Scientist: The target is an EthD family reductase from the Rhizobium/Agrobacterium group. The site is a mostly helical stretch with adjoining loops, and the binder is a nanobody, numbered sequentially rather than by antibody convention.

Target: MRLAPGKYFLAAGAIWLAMTGAAFAEVTLNVSYSGNSSSHFDRDYYVRMHLPLVQKSWGSYGFEACSAFFPSDDKVGVVAVAVCKFKDKQSLDNAFNSSATAAVLDDVKNFTDLMPNRTISTPF

Starting nanobody: QVQLQESGGGLVQAGGSLRLSCVASGRNLSRDAMVWFRQAPGKERKFVAAIMRRGTYYAESVKGRFTISRDNAKNTVHLQMNSLKPEDTAVYYCHSFDSKSFHDYWGKGTQVTVSS

Predicted structure:
Amino acid sequence: MRLAPGKYFLAAGAIWLAMTGAAFAEVTLNVSYSGNSSSHFDRDYYVRMHLPLVQKSWGSYGFEACSAFFPSDDKVGVVAVAVCKFKDKQSLDNAFNSSATAAVLDDVKNFTDLMPNRTISTPF
Amino acid sequence: QVQLQESGGGLVQAGGSLRLSCVASGRNLSRDAMVWFRQAPGKERKFVAAIMRRGTYYAESVKGRFTISRDNAKNTVHLQMNSLKPEDTAVYYCHSFDSKSFHDYWGKGTQVTVSS
């Protein structure tokens, strides 16, 4: 070793690069269902059957989790929202483009007649 | 027994159009999600477009160029492909999934080749 003790800088650039190294940003797929109190939406099926199917279908594609939320006010025009987290945008794209997506889409008929609306968000 | 048969593939120059059809037999698919996938040589099958009871989804790479539609009287799903690009070259598969029985149904595929 040619370096004296106490002169080992972990290369400040290497530490700096590691500290500033970009990780792919986690993304959120927001799925909403527009409707009102007369719309058919089976909340129990959604939570007990549909979300586990989503996990099974997309779990190998950087999918992390989904949570369902049901607005308490029926005048807001939304009957359900799912917030689904993915490792990054590429992971979300790979999941949706996979053959497993067919099962997720077909299952919608089992809990609602409403069309899912999708938005993608990044954390602030 | 559900059977899916694709047709309408072929060779076309870039910028051209093709219309694919998928005829189903053995079950009425009017309430099912019907999906087109494609597979380029040496690649995995990838989602192209889906038609559900109340709407459609498209892969971003085909949005605005491809249109999926359904003719329930003929138990047929169509994929109208406009402004074709060499990147669209693939075998196109029609797919149905029965979520109650957990069965996948695939057609045999139809080749689409887009020359530059």

Colleague: All structures and binding effects here are computed, not measured. Each candidate is compared with the template, the best design so far.

Scientist: Is S99K, in CDR3, an improvement or a regression?

Colleague: A large predicted regression. Binder Ser99 hydrogen-bonds to target Asn110, whereas the lysine variant has no reliable pose. A long, positive side chain may be unwelcome near target Lys109.

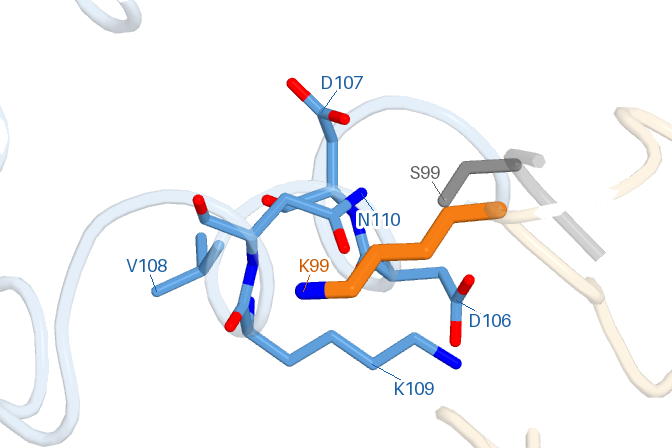
S99K overlaid on the earlier pose, with the old side chain gray, the new one orange and target residues, including Lys109 and Asn110, blue. The close-ups each come from a single predicted structure, whose polar contacts are dashed; some don't hold up in repeat predictions, and the text doesn't count them.

Scientist: With R31Q, in CDR1, does the nanobody hold on as well?

Colleague: Even better, by prediction, so this becomes the template. Arginine only grazes target Lys109, and glutamine grazes that residue and target Asp106. Removing a positive charge near the lysine may help.

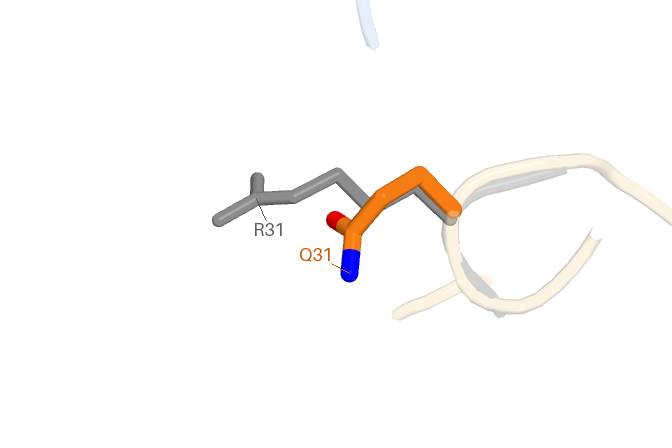
R31Q, with no target residue close enough to draw.

Scientist: How does D32R, next door, affect the favorability of binding?

Colleague: It is predicted to go down. Binder Asp32 forms a salt bridge with target Lys109 while sitting near target Asp106. Arginine reverses this, pairing with the aspartate and facing the lysine's like charge, apparently a poorer trade.

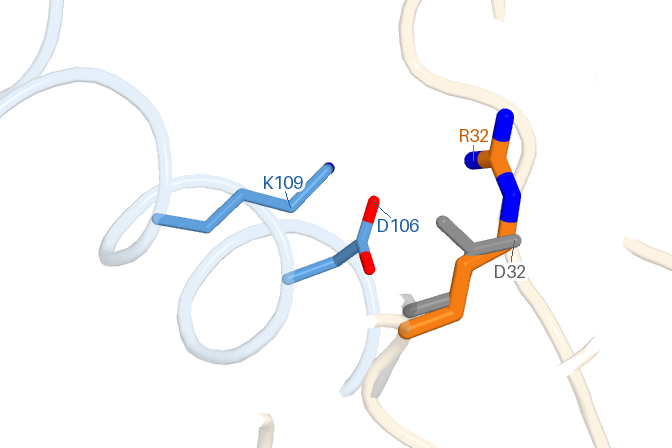
D32R with target Asp106 and Lys109.

Scientist: Is R53K, in CDR2, a step forward or back?

Colleague: A long step back in predicted binding. Binder Arg53 makes a salt bridge with target Asp113, and no dependable pose emerges with lysine. The charge is preserved, so arginine's reach may matter in this template.

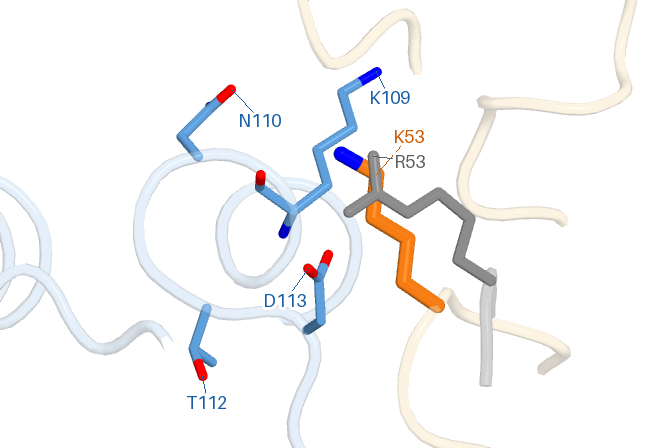
R53K overlaid on the earlier pose, near target Lys109 and Asp113.

Scientist: Does the grip hold with M52S?

Colleague: No, it is modelled as far weaker. In CDR2, Met52 rests against target Leu105, Val108, Met115 and Pro116. Small, polar serine probably cannot cover this hydrophobic patch, and the candidate cannot be placed with confidence.

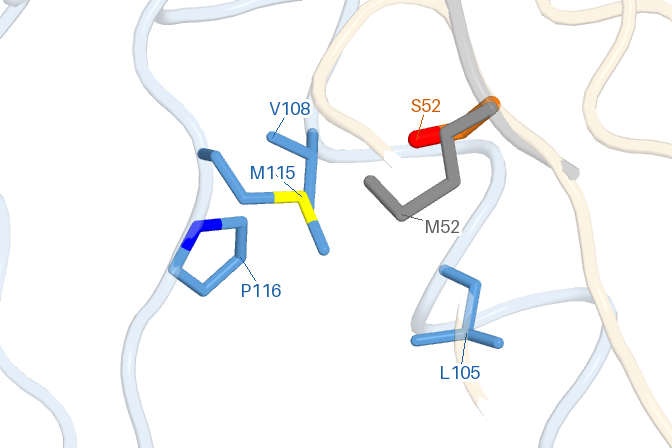
M52S overlaid on the earlier pose, with target Leu105, Val108, Met115 and Pro116.

Scientist: What does F97I, in CDR3, do to binding?

Colleague: Its computed favorability drops sharply. Binder Phe97 lies against target Ala103, while isoleucine yields no convincing pose. A branched side chain may fit this helix surface less well than a flat ring.

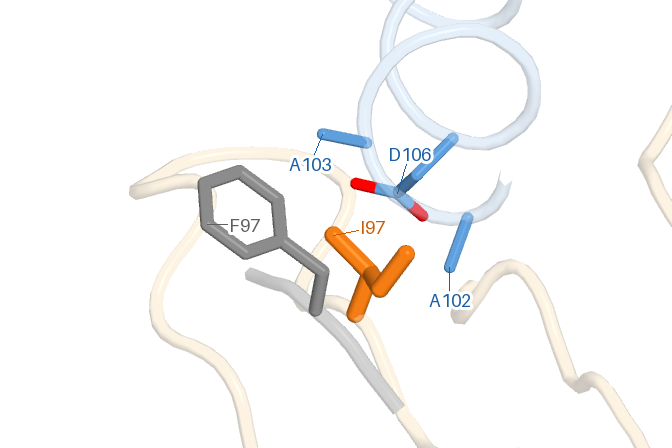
F97I overlaid on the earlier pose, with target Ala102, Ala103 and Asp106.

Scientist: And F97H: improvement or regression?

Colleague: A predicted improvement, and it is carried forward. Histidine keeps the contact with target Ala103 and adds target Ala102. A smaller, more polar ring may settle more easily over these short side chains.

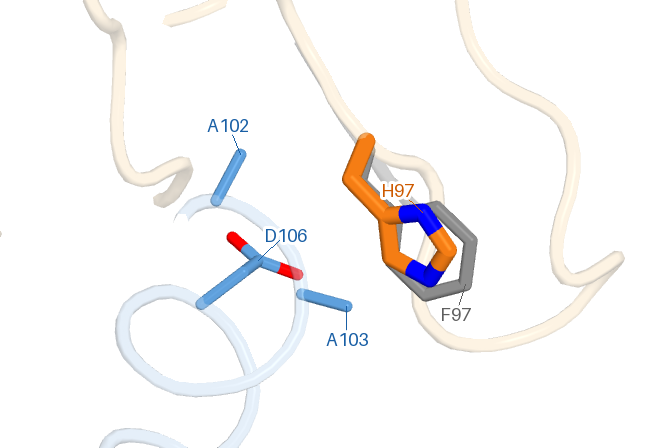
F97H with target Ala102, Ala103 and Asp106.

Scientist: Does H95Y, also in CDR3, hold the target as well?

Colleague: No, it is expected to hold far less well. Binder His95 touches target Ala102, and with tyrosine the pose becomes uncertain. There may be too little room for the larger ring.

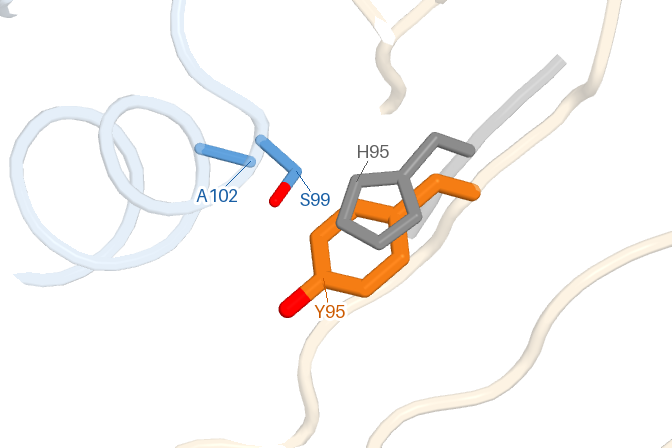
H95Y with target Ser99 and Ala102.

Scientist: How does binding respond to A33L, in CDR1?

Colleague: It becomes much less favorable in the prediction. Binder Ala33 nestles against target Leu105 and Asp106, with a backbone hydrogen bond to the latter. Leucine gives no trustworthy pose, perhaps because its bulk prevents that close approach.

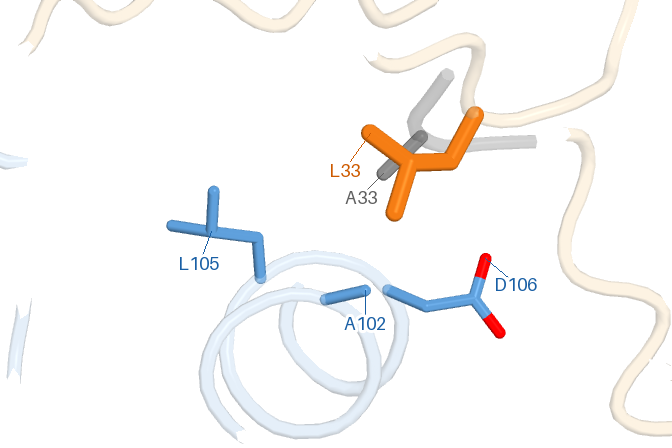
A33L with target Ala102, Leu105 and Asp106.

Scientist: Is S99D a gain or a loss?

Colleague: Neither; predicted binding is on par, and serine stays. In this template, binder Ser99 hydrogen-bonds to target Asp106. Aspartate instead makes a salt bridge with target Lys109 and a hydrogen bond to target Asn110, but approaches the target's negative Asp106 and Asp107. Binder Tyr57 and His97 also lose contact with target Phe96 and Ala102, respectively. These effects plausibly cancel.

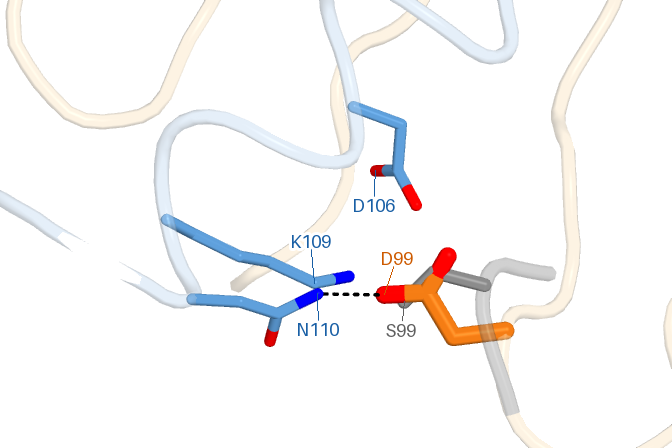
S99D with target Asp106, Lys109 and Asn110.

Scientist: Does the nanobody keep its hold with Y57K, in CDR2?

Colleague: No, the predicted hold is far poorer. Binder Tyr57 contacts target Phe96, Leu105, Met115, Pro116 and Arg118, and hydrogen-bonds to the proline's backbone. Lysine leaves no reliable pose. Its charge probably suits neither the greasy patch nor the nearby arginine.

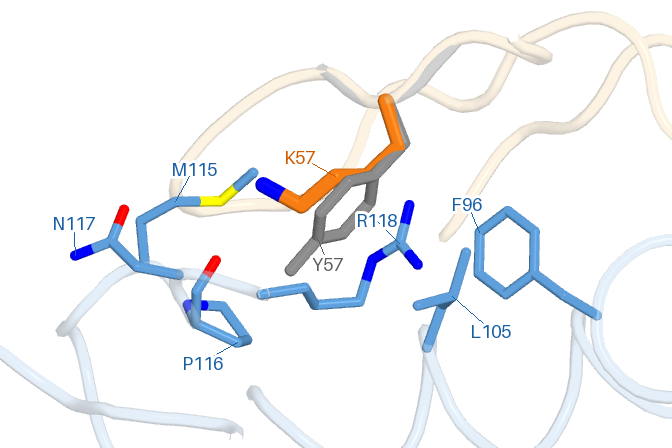
Y57K overlaid on the earlier pose, with target Phe96, Leu105, Met115, Pro116 and Arg118.

Scientist: Which way does S99Y move the favorability of binding?

Colleague: Far down, as modelled. The serine's hydrogen bond to target Asp106 gives way to one with target Tyr45. Binder Arg53 gains a hydrogen bond to the backbone of target Lys109, but binder His97 loses target Ala102. Accommodating the large ring may shift CDR3.

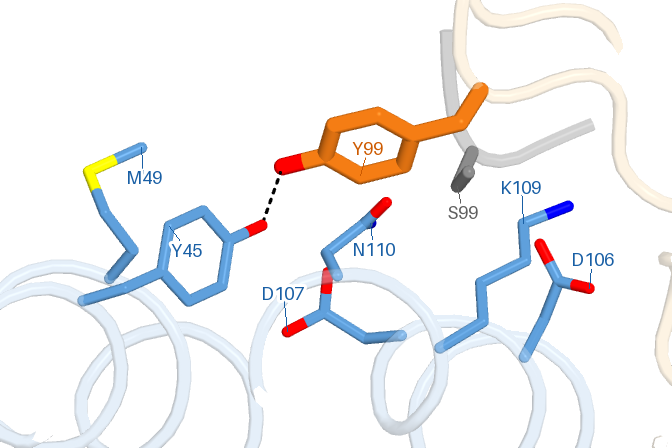
S99Y with target Tyr45, Asp106, Lys109 and Asn110.

Scientist: Is G55W, in CDR2, an improvement or a regression?

Colleague: A predicted regression. Glycine just brushes target Met115, while tryptophan spreads over target Val108 and the loop from Asp113 to Pro116. However, binder Met52 leaves target Leu105, Val108 and Met115 for Lys109. The new contacts seem to displace more valuable ones.

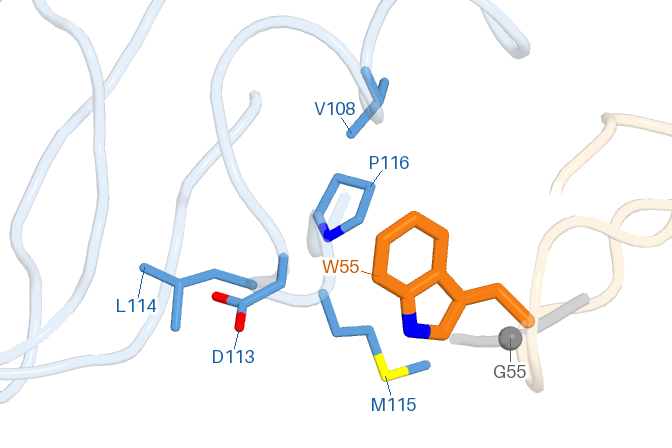
G55W with target Val108 and Asp113 through Pro116.

Scientist: Does Y57L hold on as well as the template?

Colleague: Yes, and better in the prediction, so it is kept. Leucine retains target Leu105 and Met115 but gives up tyrosine's other contacts, including the hydrogen bond. Elsewhere, binder Gln31 gains a backbone hydrogen bond to target Lys109, binder Lys46 meets target Asn97, and binder Phe47 rearranges its hydrogen bond to that asparagine. A compact hydrophobic residue may let the whole nanobody seat better.

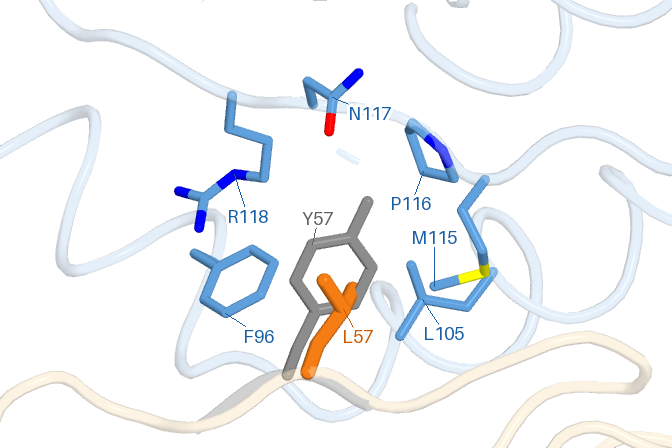
Y57L with target Phe96, Leu105, Met115, Pro116 and Arg118.

Scientist: How does the double change R53K/R54Y affect binding?

Colleague: Its computed favorability goes up, and both changes enter the template. Binder Lys53 still lies against target Lys109 but lacks arginine's salt bridge to target Asp113. Binder Tyr54 contacts that aspartate, where Arg54 also reached target Met115. Binder Arg27 is no longer near the like charge of target Lys109, and binder His95 loses target Ala102. R53K alone fares badly in an earlier template, so its effect seems to depend on its neighbors.

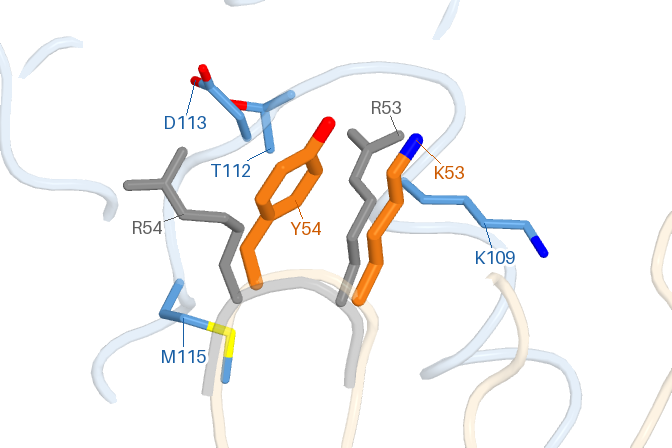
R53K/R54Y with target Lys109, Asp113 and Met115.

Scientist: Is Q31T a step forward or back?

Colleague: Neither; predicted binding is about level, and glutamine stays. Both residues hydrogen-bond to target Lys109 through their backbone, which needs no particular side chain.

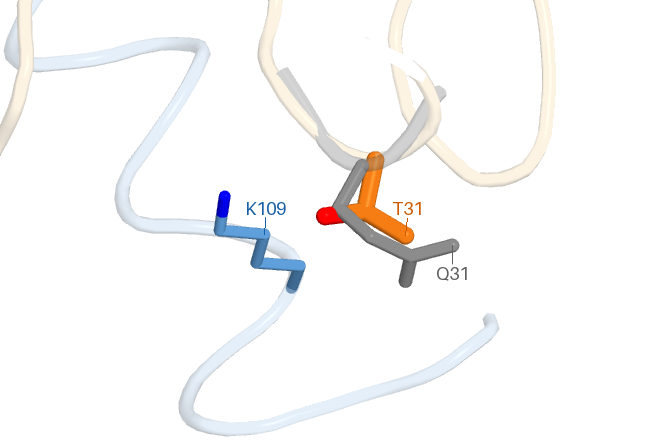
Q31T with target Lys109.

Scientist: Does Q31E hold on as well?

Colleague: Just about as well, by prediction, and the template is unchanged. The same backbone bond persists, and glutamate makes no salt bridge with target Lys109, which may be why its charge adds nothing.

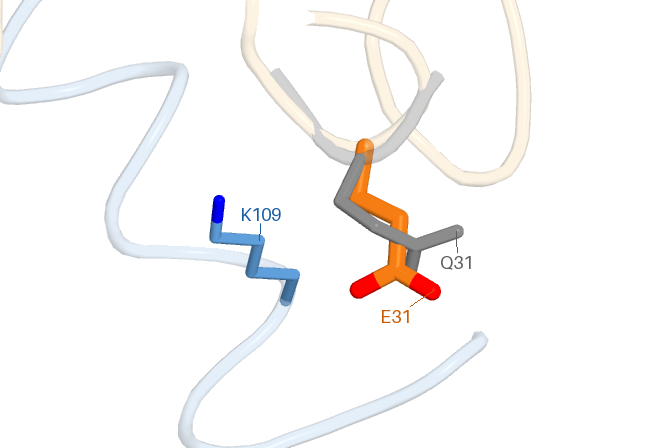
Q31E with target Lys109.

Scientist: What does the reversal Y54R do to binding?

Colleague: It makes predicted binding less favorable, so tyrosine stays. Arginine keeps target Asp113 and regains target Met115, but binder Lys53 loses target Lys109, and binder Arg27 again approaches that positive charge. Binder Phe47 also readjusts against target Asn97. This isolates a benefit of tyrosine beside binder Lys53, possibly from having less positive charge in the loop.

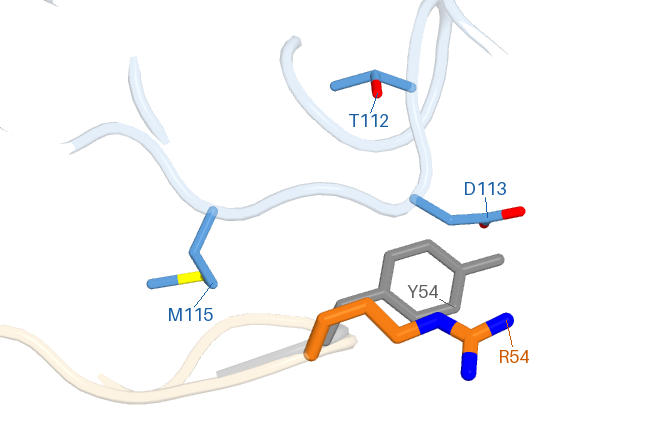
Y54R with target Thr112, Asp113 and Met115.

Scientist: Which design is best overall?

Colleague: The one carrying R31Q/R53K/R54Y/Y57L/F97H. It is predicted to bind far better than the starting nanobody, with a confidently modelled interface.

Final nanobody: QVQLQESGGGLVQAGGSLRLSCVASGRNLSQDAMVWFRQAPGKERKFVAAIMKYGTLYAESVKGRFTISRDNAKNTVHLQMNSLKPEDTAVYYCHSHDSKSFHDYWGKGTQVTVSS

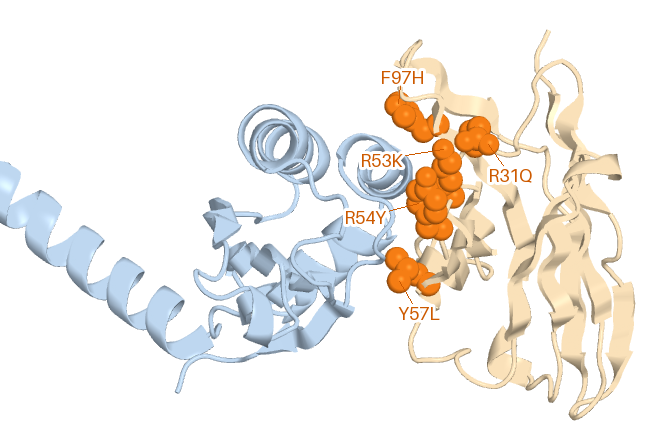
The final complex, with the target pale blue, the binder pale orange and side chains that differ from the start as orange spheres.

Scientist: So what does this target want from a binder?

Colleague: The predictions favor hydrophobic cover for target Leu105, Val108 and Met115, supplied by binder Met52 and Leu57, with framework Phe47 against target Phe96 and Leu105. Along the helix, they favor a small Ala33 and compact histidine rings at binder positions 95 and 97. Around target Lys109 and Asp113, they prefer the binder's Asp32 salt bridge and Tyr54 alongside Lys53. Binder position 31 accepts glutamine, threonine or glutamate, and position 99 serine or aspartate.

On the binder, they argue against extra bulk at 33, 55, 95 and 99, serine at 52, isoleucine at 97, and positive charge at 31, 32, 57 and 99, or at 54 beside Lys53.